User: The target is chorismate mutase from Rufibacter: MKPRFFLPILFLLFSKSLCFSQSPQTPDTRSETIAREMLNKLELSEMHYIKIKAILDARITKSNEVIKQYSDDPLLLKEVIAQLQNECDKAIIAVLPKKAASKYYKHNFDLSSLNFISSK

The starting design is an antibody Fv: VH: QVQLQQSGPEDVKPGASVKISCKASGYSITDENYDMNWVKQSPGKGLEWLAHIDTGAFTVYNPSLKSRATLTVDKSSSTVYLELRSLTSEDSSVYYCARDYEDDNSYYFDYWGQGTTVTVSS VL: DIVMTQTPSSLPVSLGDQASISCRSSQSLVLYGSKNYLEWYLQKPGQSPKLLIYKVSNRFSGVPDRFSGSGSGTDFTLKISRVEAEDLGIYYCFQTSWNPFTFGAGTKLELK

Here is the predicted structure of the unmutated complex.
């Protein structure tokens, strides 16, 4: 199977997200909740929280686009979401210290709430 | 011996841009435990943390910059750059680069550059 | 933003005096458990800041043992047991517990 634009688009979004603002206007509480859990379980600094939250915010934005784009093809949507998950995990690992990165998958962080458009 | 060598003073007009460099030596700029920050010091207003960049070029900005700044890193020259755009007189300050040390237990700025004075005058 | 309030703003001393500088944060610096990310820096005239203390009470390499840090939550103190001439300058506390990272306004340690 050939993923069309997923890897380049997601990496471009995460690269451009290097300029994310940390303002209170960043919308979604899911990213804050998940990033705080990761900070606590991986024993990270606030700088790591800032980076992880920015990555999760970009993942939420991309998931919302993908869900709308592929709503009529549930099998393709499932594959695209799985790829976004994998790319998100890799992006998070890339900003972690080596010790925390080696433990990332062992904690089995649940990001499945990000597979849905937030209703409120 | 760790050294952060900054570029020299800048005299510029309002509305212009400036690009300040910070060249690192005495350690590897690709070491994951060390990232770079920029701190502004204004007379009478003290110190303000501005921005952070890691070895993967992931950037974090203080919202006070209002999207007027860009940090970049050139690993081959071991140099970090701060570009400030749309300058006003409020940007007249001394700008420091500061290396952070980061592990699972600690976060602190251990070495600072000598500072770069930026003067914005009409 | 967390406001870091330092007192006093100026601290005149004689050499050999004990000195105490206070830093108070507008909210707790505790991050999940007992971590307090508070540092102290000294800036001598014409120089860049230099790290003295990190994580409240840990002396950075090469910092004399006459410097000690203490505190938790919102209240932090830097003490100098016997002030020497090389200790004169402006002391800043700095918190990295909460984004954005913020400095205190500084305390100037100066001769009487």
């Amino acid at each position: 199977m050939k993923p069309r634009f997923f890897l380049p688009i997601l990496f471009l979004l995460f690269s451009k997200s290097l300029c994310f603002s940390q303002s209170p206007q960043t919308p979604d509480t899911r990213s804050e909740t998940i990033a705080r859990e990761m900070l606590n379980k991986l024993e990270l600094s606030e700088m790591h929280y800032i980076k992880i939250k920015a990555i999760l915010d970009a993942r939420i934005t991309k998931s919302n686009e993908v869900i709308k784009q592929y709503s009529d093809d549930p099998l393709l949507l499932k594959e695209v979401i799985a790829q976004l998950q994998n790319e998100c995990d890799k992006a998070i690992i890339a900003v972690l210290p080596k010790k925390a990165a080696s433990k990332y998958y062992k904690h089995n962080f649940d990001l499945s709430s990000l597979n849905f458009i937030s209703s409120k | 011996q760790v050294q952060l060598q900054q570029s020299g003073p800048e005299d510029v007009k309002p509305g212009a841009s400036v690009k300040i460099s910070c060249k690192a030596s005495g350690y590897s700029i690709t070491d994951e435990n060390y990232d770079m920050n920029w701190v502004k010091q204004s007379p009478g207003k003290g110190l303000e943390w501005l921005a952070h960049i890691d070895t993967g070029a992931f950037t974090v900005y203080n919202p006070s910059l209002k999207s007027r700044a860009t940090l970049t890193v050139d690993k081959s020259s071991s140099t970090v750059y701060l570009e400030l755009r749309s300058l006003t007189s409020e940007d007249s300050s001394v700008y420091y680069c500061a290396r952070d040390y980061e592990d699972d237990n600690s976060y602190y700025f251990d070495y600072w550059g000598q500072g770069t004075t930026v003067t914005v005058s009409s | 933003d967390i406001v870091m309030t330092q007192t006093p703003s100026s601290l005149p001393v004689s050499l050999g005096d004990q000195a105490s500088i206070s830093c108070r944060s507008s909210q707790s610096l505790v991050l999940y458990g007992s971590k307090n990310y508070l540092e102290w820096y000294l800036q001598k005239p014409g120089q860049s800041p230099k790290l003295l203390i990190y994580k409240v009470s840990n002396r950075f390499s090469g910092v004399p043992d006459r410097f000690s840090g203490s505190g938790s939550g919102t209240d932090f103190t830097l003490k100098i047991s016997r002030v020497e001439a090389e200790d004169l300058g402006i002391y800043y506390c700095f918190q990295t517990s909460w984004n954005p990272f913020t400095f205190g306004a500084g305390t100037k340690l100066e001769l009487k």

How does it sit on the target?

Reply: It covers a mostly helical surface and the loop at target residues 43 to 45. Heavy D35, H52 and D54 gather around target K51, while heavy F58 lies against L18, K51, I55 and V95. Heavy CDR-H3 reaches S45, M47, H48 and K99, and the light chain meets R36, L39, N40, E46, M47 and I50.

Numbering is sequential along each chain, and binder residues are always marked heavy or light. All structures and binding effects here come from computation, not measurement. Each candidate is compared with the reference, the best design so far.

User: How does light Y32→V rate as a substitution?

Reply: Beneficial, by prediction, so it becomes the reference. The CDR-L1 tyrosine rests against target R36, L39 and N40. Valine keeps L39 and N40 but trades R36 for E43, suggesting that a smaller side chain fits this spot better.

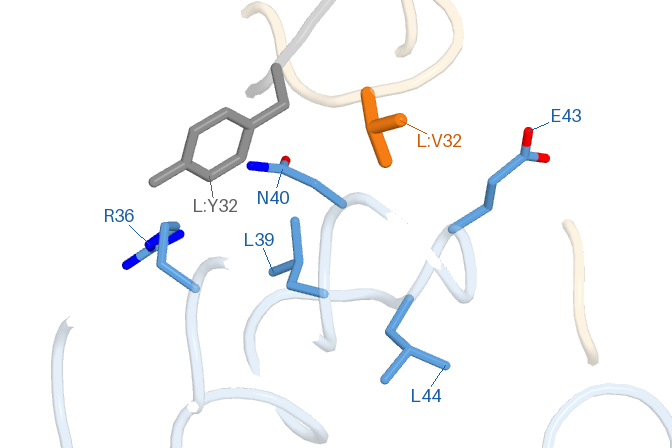
Light Y32→V near target R36, L39, N40 and E43, with the old side chain gray, the new one orange and target residues blue. Throughout, dashed lines are the polar contacts of just the one model drawn; the description keeps to bonds found in a majority of the models.

User: Does heavy D104→Y make the association less stable?

Reply: Yes, it is predicted to be less stable, and the reference stays. The CDR-H3 aspartate forms a salt bridge with target K99. Tyrosine gives that up and leans on E43, which light V32 stops touching. The bulky ring seems a poor exchange for a small polar group.

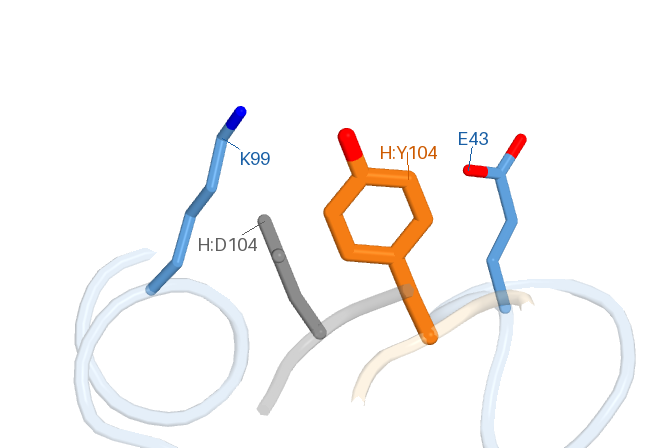
Heavy D104→Y with target E43 and K99.

User: Good or bad for binding: heavy E32→D, H52→E and E102→N together?

Reply: Very bad, the prediction says, and all are dropped. In the reference, heavy E32 grazes target K98, heavy H52 touches M47 and hydrogen-bonds to K51, and heavy E102 bonds to S45 and H48. The candidate has no reliable placement, so neither its contacts nor the responsible substitution can be identified.

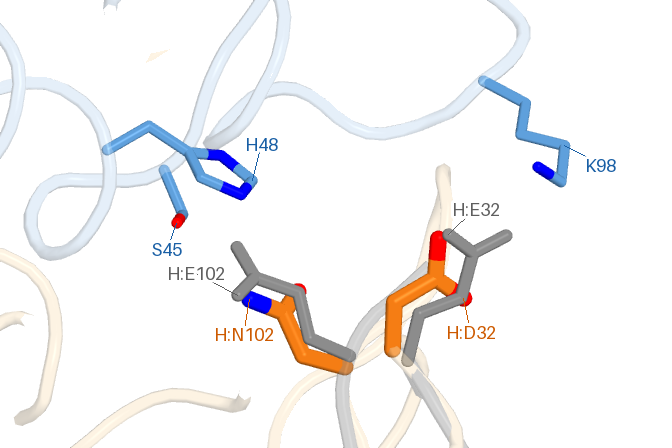
Heavy E102→N and E32→D laid onto the earlier design's pose, with target S45, H48 and K98.

User: What happens to affinity with heavy E102→D, heavy D104→N and light G33→N?

Reply: Predicted affinity rises, and all three enter the reference. The shorter heavy D102 keeps a hydrogen bond to target S45 but releases H48. Heavy N104 gives up the K99 salt bridge, bonds to H48 and nestles against L44. Light 33 makes no lasting contact either way.

Heavy E32 also gains contact with P97 and a bond to the K98 backbone, while a few contacts elsewhere lapse, including light N99's backbone bond to E46. The CDR-H3 pair may share the polar surface better, but no substitution can be credited alone.

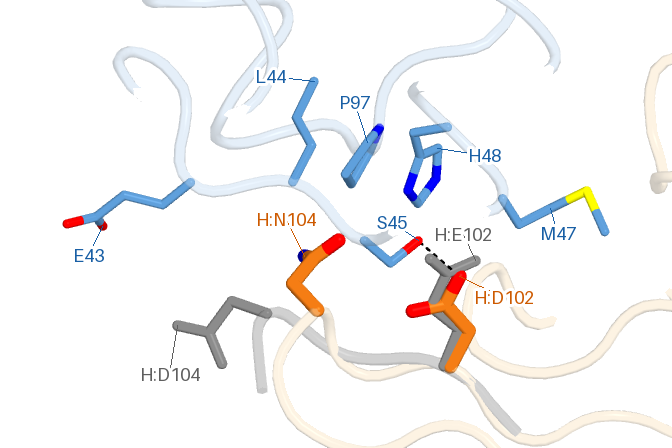
Heavy D104→N and E102→D, with the old binder laid onto the new pose, near target L44, S45, H48 and P97.

User: Could you check whether heavy D102→S gives the target a stronger partner?

Reply: No, a weaker one is predicted, so aspartate stays. Serine bonds to target H48 instead of S45, and heavy N104 loses L44 and H48. New bonds from heavy N104 and light N33 to the target backbone apparently do not compensate. Aspartate may help by keeping its neighbor in position.

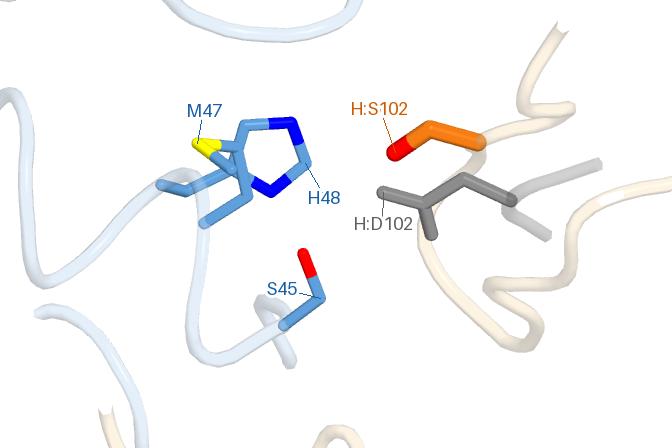
Heavy D102→S with target S45, M47 and H48.

User: Would heavy D102→E with light V32→S and W98→Q count as affinity-maturing?

Reply: No, the set erodes predicted affinity and is discarded. Glutamate bonds to both target S45 and H48, but heavy N104 again loses L44 and H48. Light S32 only brushes R36 and N40, where valine rested against N40, and light Q98 loses tryptophan's faint contact with R36 and E46. Their separate costs are unknown.

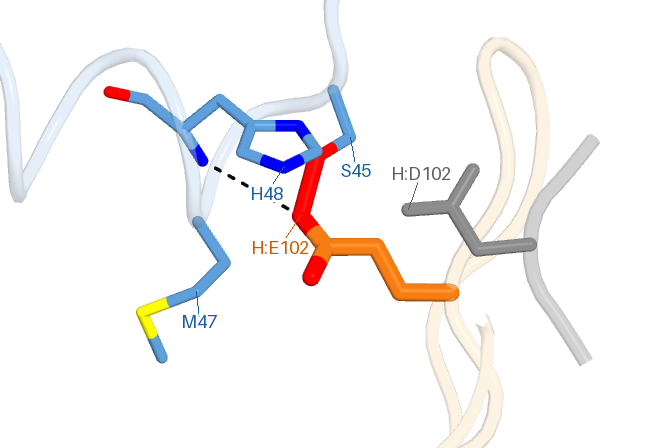
Heavy D102→E with target S45, M47 and H48.

User: How does heavy F58→W rate?

Reply: Strongly harmful in the prediction, so phenylalanine remains. Both rings in this CDR-H2 position lie against target K51, I55 and V95, so the contacts do not explain the loss. The larger indole may fit this mostly nonpolar patch poorly.

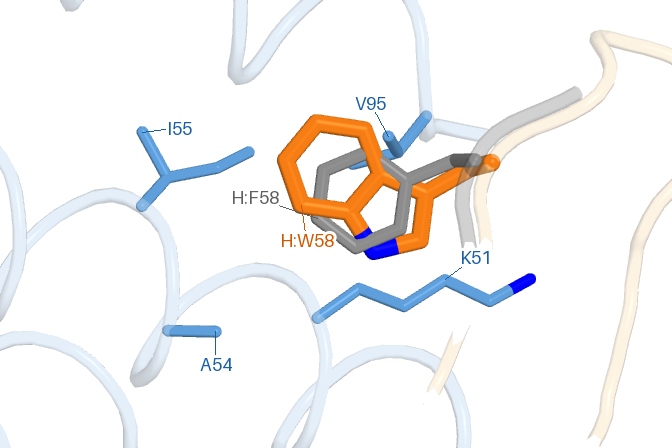
Heavy F58→W with target K51, A54, I55 and V95.

User: Does light L31→R make the association less stable?

Reply: No, predicted stability is about the same, and the reference is unchanged. Leucine in CDR-L1 touches target E46. Arginine keeps that contact and adds a salt bridge, and light N99 and F101 also engage E46. However, its positive charge sits near target R36, which may cancel the gain.

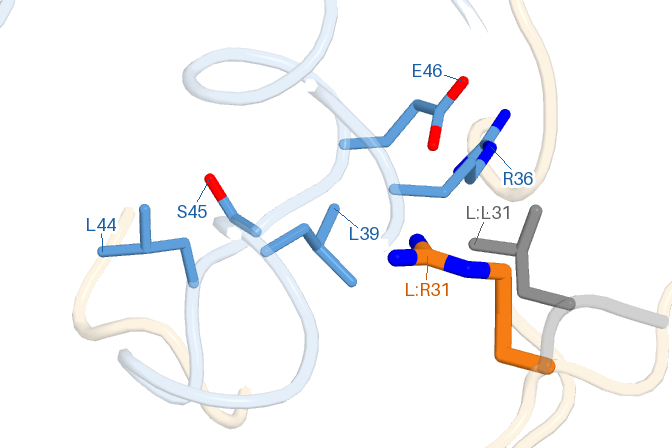
Light L31→R with target R36, L44 and E46.

User: Good or bad for binding: heavy T55→S with light L31→R and V32→S?

Reply: Good, as predicted binding goes, and this becomes the reference. Light R31 again forms a salt bridge with target E46 close to R36, and now also bonds to the L44 backbone. Light S32 replaces valine's simple contact with N40 by a hydrogen bond. Heavy 55 has no stable contact before or after.

Since arginine alone was neutral, the gain seems to need one or both serines. The light 32 hydroxyl may suit the N40 amide, though it made no such bond in the earlier combination.

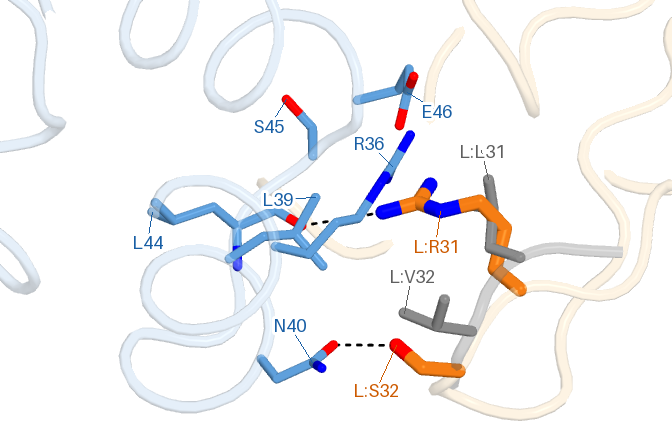
Light L31→R and V32→S with target R36, N40, L44 and E46.

User: What happens to affinity with heavy E32→S, heavy D102→E and light N99→S?

Reply: Predicted affinity falls sharply, and none is kept. In CDR-H1, heavy S32 loses target P97 and the K98 backbone bond, and only skims K98. Heavy E102 adds bonds to H48 and the S45 backbone, while heavy N104 loses both those partners and L44. Light S99 preserves asparagine's contacts with E46 and I50, so the heavy changes look the likelier cause.

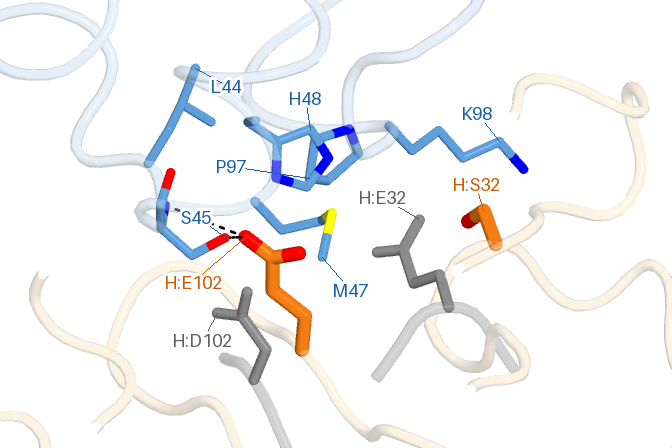
Heavy D102→E and E32→S with target S45, H48, P97 and K98.

User: Does heavy D102→E alone give the target a stronger partner?

Reply: No, a much weaker one by prediction, so it is rejected. Glutamate keeps the target S45 bond and presses against S45 and H48, but heavy N104 loses L44, H48 and the S45 backbone. The charge is unchanged, so the extra methylene probably disturbs how the pair fits.

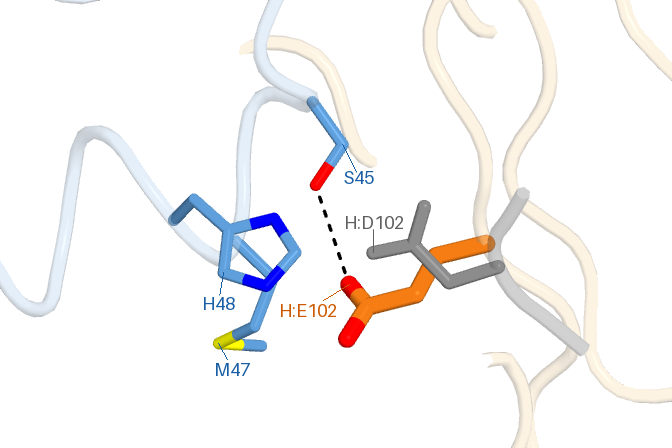
Heavy D102→E with target S45, M47 and H48.

User: Would heavy D102→E with light V30→L and N99→S mature affinity?

Reply: No, predicted affinity erodes, and the reference holds. Glutamate bonds to target S45 and H48, and heavy N104 suffers the same losses. Light 30 has no lasting contact with either side chain, and light S99 keeps E46 and I50. Heavy V60 gains K51, but it is unclear why the drop is milder than with glutamate alone.

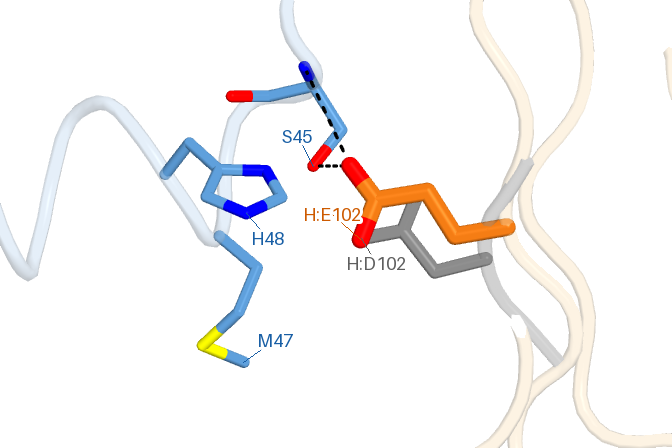
Heavy D102→E with target S45, M47 and H48.

User: How does heavy E32→S rate by itself?

Reply: Harmful, going by the prediction, so glutamate stays. It lies along target P97 and K98 and bonds to the K98 backbone, whereas serine holds no steady contact. In this pose, serine is probably too short to reach.

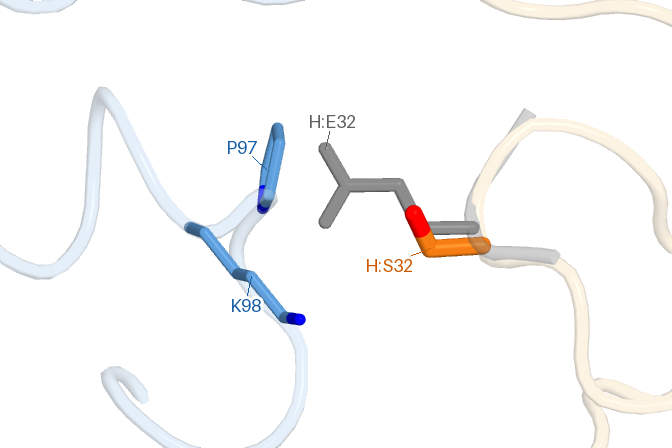
Heavy E32→S with target P97 and K98.

User: Do heavy T59→N, heavy D102→M and light S97→D make the association less stable?

Reply: Yes, far less stable in the model, and they are set aside. Methionine touches target M47 and H48 but gives up the S45 bond. Heavy N104 loses L44, S45 and H48, bonding to the L42 backbone instead. Heavy 59 loses a slight contact with L18, and light 97 still just grazes E46. Disruption around heavy 102 is a plausible cause, though it is not isolated.

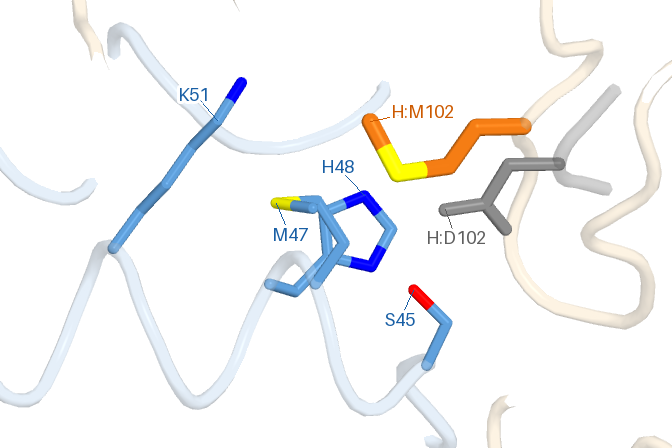
Heavy D102→M with target S45, M47, H48 and K51.

User: Good or bad for binding: heavy E32→S, heavy D102→E and light W98→Q?

Reply: Neither, as predicted binding is about level, and the reference stands. The pose shifts, letting heavy S32 bond to the backbone of target L96 and K98, and heavy E102 reach S45, H48 and P97. Heavy D31 gains a salt bridge with K98, heavy N33 bonds to its backbone, and heavy N104 trades its usual partners for K99. Light Q98 loses R36 and only brushes E46. The new placement may offset substitutions that are costly singly.

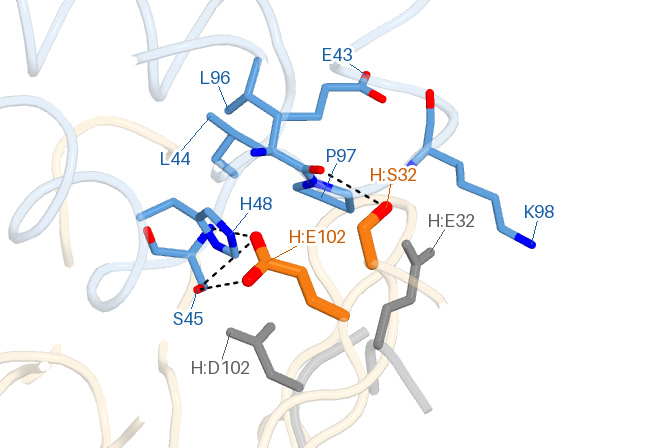
Heavy D102→E and E32→S with target S45, H48, L96, P97 and K98.

User: Which design is best overall, and what does this target want?

Reply: The best carries heavy T55→S, E102→D and D104→N with light L31→R, Y32→S and G33→N. It is predicted to bind far better than the start, with a confidently modelled interface.

Its sequence is: VH: QVQLQQSGPEDVKPGASVKISCKASGYSITDENYDMNWVKQSPGKGLEWLAHIDSGAFTVYNPSLKSRATLTVDKSSSTVYLELRSLTSEDSSVYYCARDYDDNNSYYFDYWGQGTTVTVSS VL: DIVMTQTPSSLPVSLGDQASISCRSSQSLVRSNSKNYLEWYLQKPGQSPKLLIYKVSNRFSGVPDRFSGSGSGTDFTLKISRVEAEDLGIYYCFQTSWNPFTFGAGTKLELK

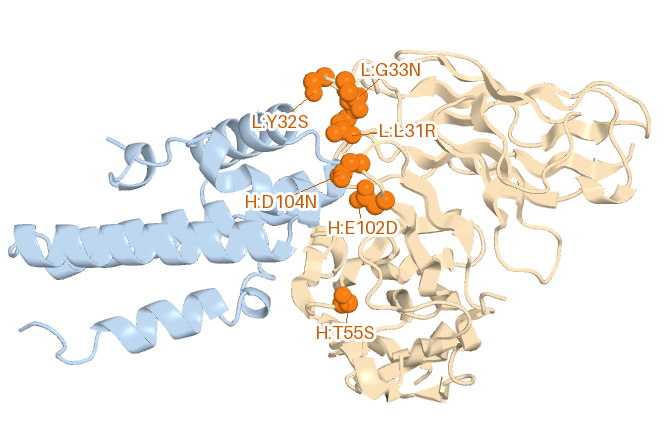
The whole final complex, with the target pale blue, the binder pale orange and side chains that differ from the start as orange spheres.

The predictions favor short polar side chains facing target L44, S45 and H48: aspartate at heavy 102 beside asparagine at heavy 104. They favor glutamate at heavy 32 reaching P97 and K98, and phenylalanine at heavy 58 against K51, I55 and V95. Light 32 does best small, with serine bonding to N40 when combined with light R31, which pairs with E46, and heavy S55.

Heavy D35, H52 and D54 supply acidic and hydrogen-bonding partners for K51, while heavy V60, heavy Y107 and light F101 cover nonpolar M47 and I50. These persist in the best design, though none is tested singly.

The predictions argue against tryptophan at heavy 58, tyrosine at heavy 104 and, in this pose, serine at heavy 32. Above all, they discourage replacing heavy D102, since every replacement tried costs heavy N104 its hold on L44 and H48, even when the new residue makes more contacts of its own.